# Nanobody variants against a DUF2158 domain-containing protein from Methylobacteriaceae

Target sequence: MKSPGYTVEEVAAGQFVVRVGSEVAGYISEDGEHPGIWVNEDPNGRLMGRSATREQGAEFLAAWFGAKDET

Starting nanobody, numbered sequentially like the target: EVQLVESGGGLVQPGRSLTLSCAASGFSVSSYVMGWYRQAPGKQRELVAAIHGEMTGYADSVKGRFTISRDNAKNSIYLQMNSLRPEDTALYYCALIAFSSPGGTQELRFYWGQGTQVTVSS

Computed backbone of the complex, before any changes:
């Protein structure tokens, strides 16, 4: 069975949830002090890093989350 | 054709350092999430480190000791392993984590190298 893909859903202006299947892989929000820079958080709200694009952040969060389930 | 070739493994004493390399072909390492996994005998394969753009992540067991890096000109990624412990003994795999298309719901695919053995023993 192949691993599920990921989705990105805007839940408020500038605030996004990344899911792998039905599970949350993390959160992305725009840095209020640096527009165009994106703050990426794990499912527990811990900072994972900042990314230049929302897509780059989403790809990393999804890959990290999905990789933890790869056995 | 995607290929991943790991190298740099070996037998080392506890407390020493080792650098693993992964040479990639068939794609650009700068465009995808790249990672290192390891598998010890009788254990599940576990994610050790990953890199995408300027973002990096590490398993708690290696944080502060291991560093992942990327050299786009050589189309390679590396794992610098410091303060090695016997429990780091494993077969280490380079991985490409690819999506079937950008954005939206996507299928994650993993491409693996054949691995390079790291043995940490007195």
């Amino acid at each position: 069975m192949k691993s599920p893909g990921y989705t990105v859903e805007e839940v408020a202006a500038g605030q996004f949830v990344v899911r792998v299947g039905s599970e949350v892989a993390g959160y992305i929000s725009e840095d209020g002090e640096h527009p165009g820079i994106w703050v990426n958080e794990d499912p527990n709200g811990r900072l994972m890093g900042r990314s230049a694009t929302r897509e780059q952040g989403a790809e990393f969060l999804a890959a990290w989350f999905g990789a933890k389930d790869e056995t | 054709e995607v290929q991943l070739v790991e190298s740099g493994g070996g037998l080392v004493q506890p407390g020493r350092s080792l650098t693993l390399s992964c040479a990639a072909s068939g794609f650009s390492v700068s465009s995808y999430v790249m990672g290192w996994y390891r598998q010890a005998p009788g254990k599940q394969r576990e994610l050790v480190a990953a890199i995408h753009g300027e973002m990096t992540g590490y398993a708690d067991s290696v944080k502060g000791r291991f560093t992942i890096s990327r050299d786009n000109a050589k189309n390679s990624i590396y794992l610098q392993m410091n303060s090695l412990r016997p429990e780091d003994t494993a077969l280490y795999y380079c991985a490409l984590i690819a999506f079937s298309s950008p954005g939206g719901t996507q299928e994650l695919r993993f491409y693996w190298g054949q691995g390079t053995q790291v043995t940490v023993s007195s």

All structures and binding outcomes here are predictions from modelled target–binder complexes, not measurements.

1. The binder's Glu107, in CDR3, forms a salt bridge with target Lys2. What does E107V do? Predicted binding is about the same, so the starting design remains the parent sequence. Val107 only grazes target Ser3 and Gly5, and neighbouring binder residues lose a contact with target Thr7 and a backbone hydrogen bond to Tyr6. The salt bridge appears to be worth little.

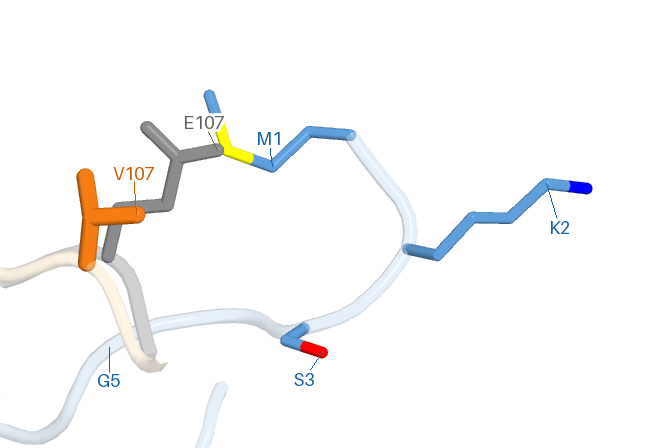
E107V near target Lys2, Ser3 and Gly5, with the old side chain gray, the new one orange and target residues blue. Here and below, any dashes link polar atoms that lie close in one sampled model; the text counts only contacts that most of the models share.

2. Binder Gly104 has no steady target contact, while Glu107 pairs with target Lys2. How does G104N/E107N fare? This candidate is predicted to bind much like the parent sequence, which stays. Asn104 brushes target Tyr6, Asn107 rests against target Gly5, and binder Thr105 leaves target Thr7. These exchanges probably involve only minor contacts.

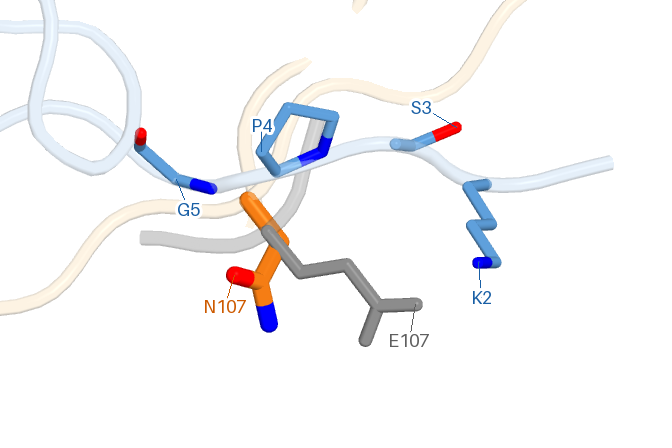
E107N beside target Lys2 through Gly5.

3. Phe110, late in the binder's CDR3, lies against target Ala67 and Glu70. What follows from F110I? The modelled interface improves, and the swap is carried forward. Ile110 keeps the Glu70 contact, and binder Tyr37 trades its packing against Ala67 for a hydrogen bond to that residue's backbone. Binder Gln106 gains contact with target Gly5 but loses its backbone bond to Tyr6. A smaller hydrophobic side chain may let the target helix settle better against the framework.

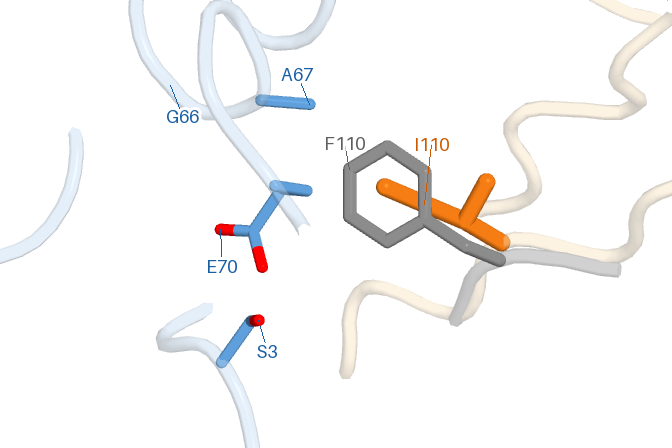
F110I with target Ser3, Gly66, Ala67 and Glu70.

4. Binder Val33 in CDR1 and Ile97 in CDR3 both meet the target helix around Ala63. What is the effect of V33R/I97L? Predicted binding is far weaker, and the pair is dropped. No reliable bound arrangement emerges, so there are no new contacts to read. A long, charged arginine could crowd the helix, but the different branching of leucine may also matter.

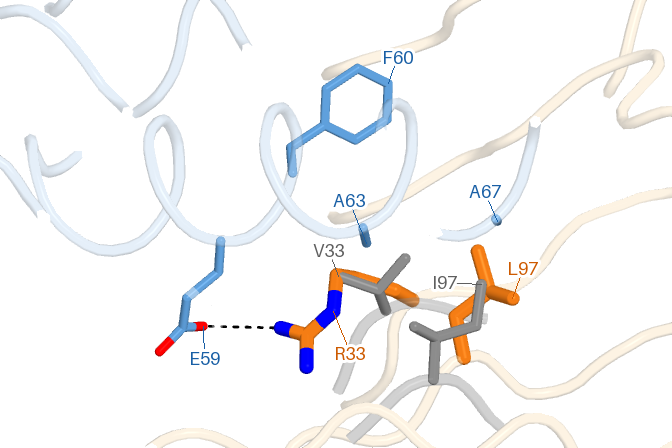
V33R/I97L with target Glu59, Phe60, Ala63 and Ala67.

5. In the parent sequence, Glu107 both touches target Lys2 and pairs with its charge. Does E107L matter? Predicted binding hardly moves, and glutamate stays. Leu107 just reaches target Gly5, while binder Gln106 stops packing there. The leucine seems to find no hydrophobic pocket to fill.

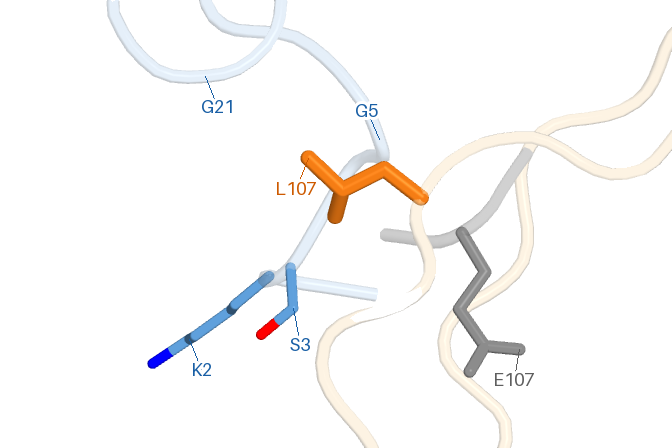
E107L near target Lys2, Ser3, Gly5 and Gly21.

6. In the binder's CDR2, Ala50 sits against target Phe60 and Trp64, and Gly53 skims target Gln56. What happens with A50S/G53D? The modelled interface deteriorates sharply, and neither swap is kept. The binder can no longer be placed with confidence. A hydroxyl may be costly to bury against two aromatic rings, or aspartate may not fit where glycine did; this candidate cannot separate the two.

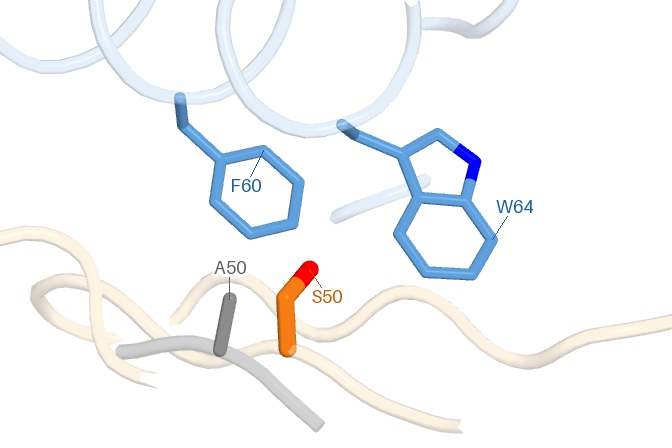
A50S beside target Phe60 and Trp64.

7. Binder Gln106 contacts target Gly5 and Tyr6, with a backbone hydrogen bond to Gly5, and Glu107 pairs with target Lys2. Where does Q106A/E107Y lead? Expected binding is level with the parent sequence, which is retained. Ala106 loses the packing but keeps the backbone bond, while Tyr107 lies against Lys2 and hydrogen-bonds to it. The backbone bond may be what counts at 106, although the tyrosine could be offsetting a loss.

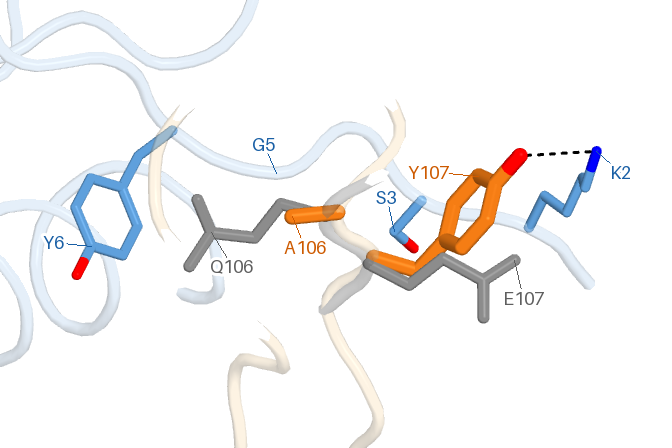
Q106A/E107Y with target Lys2, Ser3, Gly5 and Tyr6.

8. What if E107D shortens the binder side chain that reaches target Lys2, while keeping its charge? Predicted binding is essentially unchanged, and the swap is set aside. Asp107 makes only glancing contact with target Lys2 and Ser3, and binder Gln106 loses its packing against target Gly5. The salt bridge again looks dispensable, as charge pairs exposed to water often are.

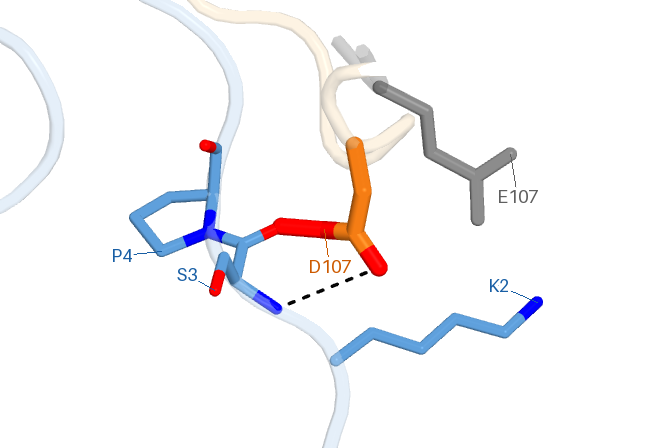
E107D near target Lys2, Ser3 and Pro4.

9. Tyr58 in the binder's CDR2 lightly touches target Trp64. How does Y58E compare? It is expected neither to help nor to hurt, so tyrosine stays. Glu58 remains at the fringe of Trp64. Elsewhere, binder Asp60 gains a salt bridge with target Arg46 and binder Tyr37 packs against target Ala67, so added contacts need not mean stronger predicted binding.

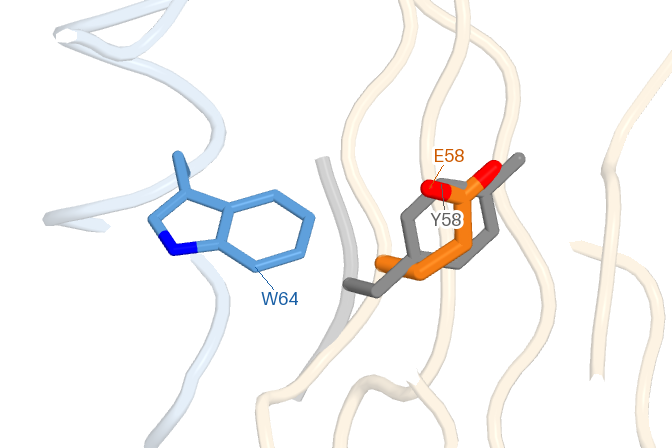
Y58E beside target Trp64.

10. Ser100 in the binder's CDR3 makes no lasting contact with the target. What comes of S100V? Predicted binding is stronger, and this candidate becomes the parent sequence. Val100 has no steady contact either, but its neighbour Phe99 now reaches target Gly5. The contacts explain little here; the β-branched valine may steady the loop in a useful shape.

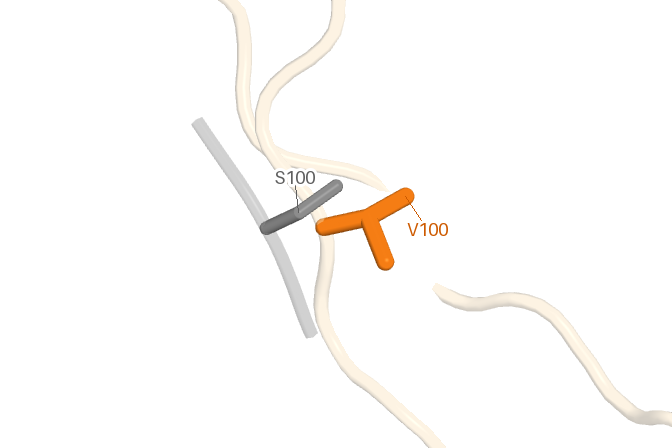
S100V, with no target residue close enough to be drawn.

11. Binder Gln106 now packs against target Gly5 and Tyr6 and hydrogen-bonds to the backbone of each. What does Q106S do? It is predicted to impair binding, and glutamine stays. Ser106 loses both bonds and barely reaches either residue. Alanine was tolerated in candidate 7, on an earlier parent and alongside another swap, but it kept the Gly5 bond. Lost backbone pairing is therefore a likelier cause than small size alone.

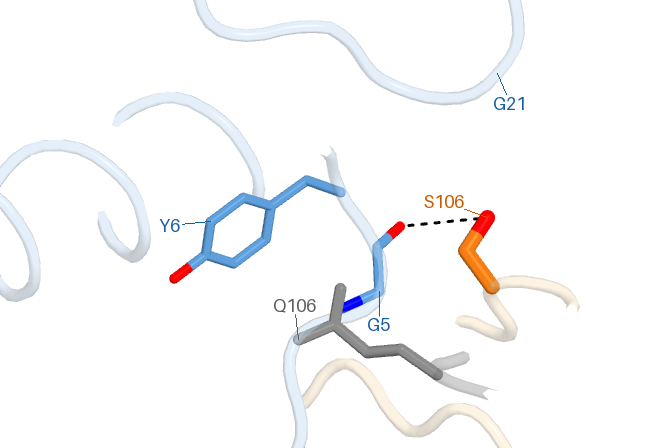
Q106S near target Gly5, Tyr6 and Gly21, with the old binder laid onto the new pose.

12. Phe99 in the binder's CDR3 spans Gly5 and Tyr6 on a target strand and Ala62 and Ala63 on the helix. How does F99H fare? Predicted binding is much weaker, and the swap is rejected. His99 keeps only the helix contacts. Binder Gln106 also loses its Gly5 packing and Tyr6 hydrogen bond, and binder Ile97 parts from target Ala67. A smaller, more polar ring probably suits this nonpolar patch poorly.

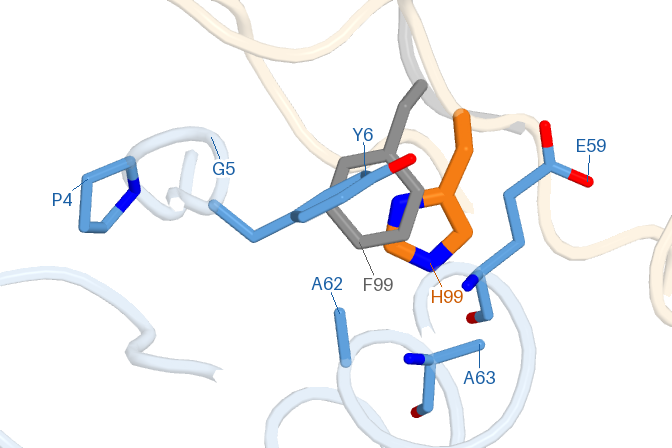
F99H among target Gly5, Tyr6, Ala62 and Ala63.

13. Binder Val33 currently rests on target Phe60 and Ala63. What is the result of V33A? The modelled interface is about as good as before, and valine is retained. Ala33 only brushes Ala63 and binder Ala50 loses Phe60, while binder His52 gains packing against target Glu59. The position evidently tolerates a smaller side chain.

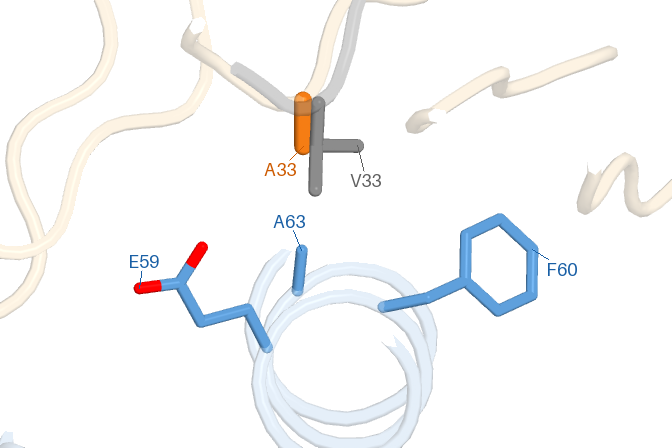
V33A with target Glu59, Phe60 and Ala63.

14. Binder Phe99 bridges the target's strand and helix, and Gln106 holds that strand at Gly5 and Tyr6. What about F99L/Q106G? The pair is expected to hurt binding greatly and is discarded. Leu99 touches target Gly5 and Ala62 but loses Tyr6 and Ala63. Gly106 grazes target Gly5 and Val20, with neither hydrogen bond left. Reduced packing and a more flexible loop may both contribute.

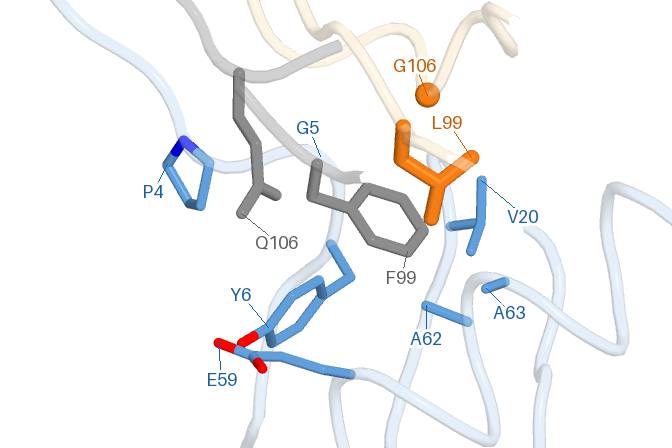
F99L/Q106G with target Gly5, Tyr6, Val20, Ala62 and Ala63.

15. Binder Glu54 in CDR2 skims target Arg50, while Leu108 in CDR3 contacts target Ser3, Gly66 and Ala67 and shares a backbone hydrogen bond with Ser3. How does E54Y/L108K turn out? Predicted binding stays about level, and the parent sequence stands. Tyr54 still only skims Arg50. Lys108 keeps its hold on Ser3 and exchanges the helix packing for a salt bridge with target Glu70. Binder Tyr37, Ile97 and Ile110 each lose an interaction with Ala67, which may cancel any gain.

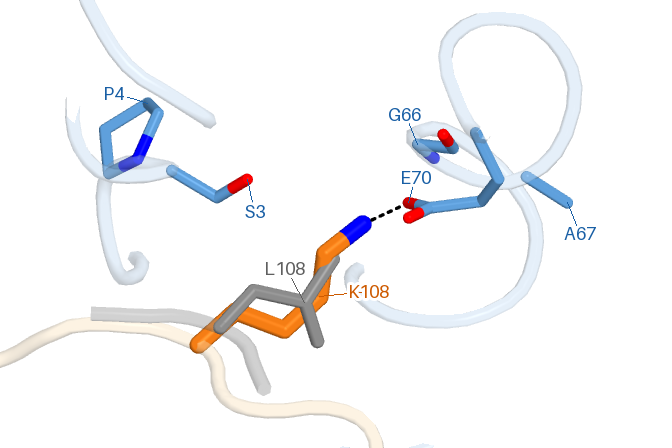
L108K near target Ser3, Gly66, Ala67 and Glu70.

16. His52 in the binder's CDR2 lies against target Gln56 and Phe60 and hydrogen-bonds to Glu59, while binder Glu107 pairs with target Lys2. What does H52Y/E107V bring? It is predicted to improve binding, and both swaps are kept. Tyr52 gives up the hydrogen bond but packs against all three helix residues, and Val107 lightly touches target Ser3, Pro4 and Gly5. Binder Met55 gains target Gly57, and binder Thr56 forms a backbone hydrogen bond with target Met48. Since E107V alone was neutral, albeit on the starting design, the larger ring at 52 is the likelier cause.

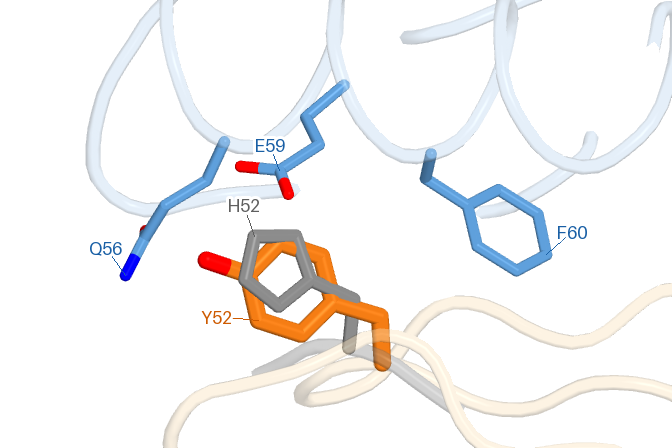
H52Y against target Gln56, Glu59 and Phe60.

The best design carries H52Y/S100V/E107V/F110I. Its interface is modelled with confidence, and its predicted binding is far stronger than that of the starting nanobody.

Final sequence: EVQLVESGGGLVQPGRSLTLSCAASGFSVSSYVMGWYRQAPGKQRELVAAIYGEMTGYADSVKGRFTISRDNAKNSIYLQMNSLRPEDTALYYCALIAFVSPGGTQVLRIYWGQGTQVTVSS

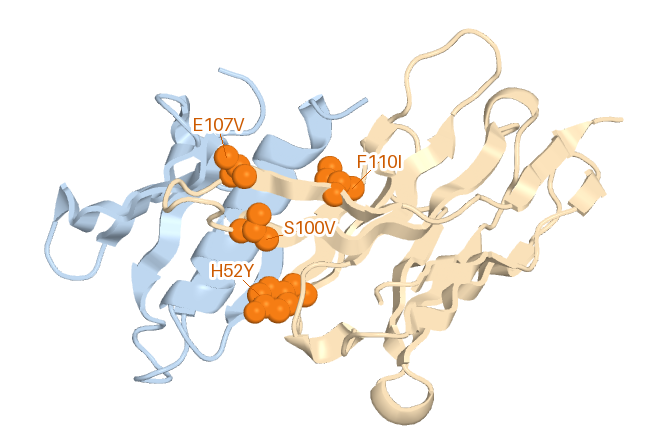
The whole final complex, with the target pale blue, the binder pale orange and side chains that differ from the start as orange spheres.

The predictions favor a largely hydrophobic binder surface along the target helix from Gln56 to Lys68. Binder Tyr52, Met55, Ala50 and a small residue at 33 surround target Phe60, while Tyr37, Leu47, Ile97, Leu108 and Ile110 gather around target Ala67. Isoleucine is preferred to phenylalanine at binder position 110, and tyrosine probably to histidine at 52.

In CDR3, they favor phenylalanine at 99 to span strand and helix, with valine beside it at 100. Backbone hydrogen bonds from binder Gln106 and Leu108 hold target Gly5 and Ser3, and Thr56 in CDR2 adds one to target Met48. Binder position 107 accepts charged, polar and hydrophobic side chains alike.

The predictions argue against histidine at binder position 99, swaps at 106 that break the backbone pairing, and the combinations V33R/I97L, A50S/G53D and F99L/Q106G. Close nonpolar fit and backbone hydrogen bonds appear to matter more to this target than added salt bridges.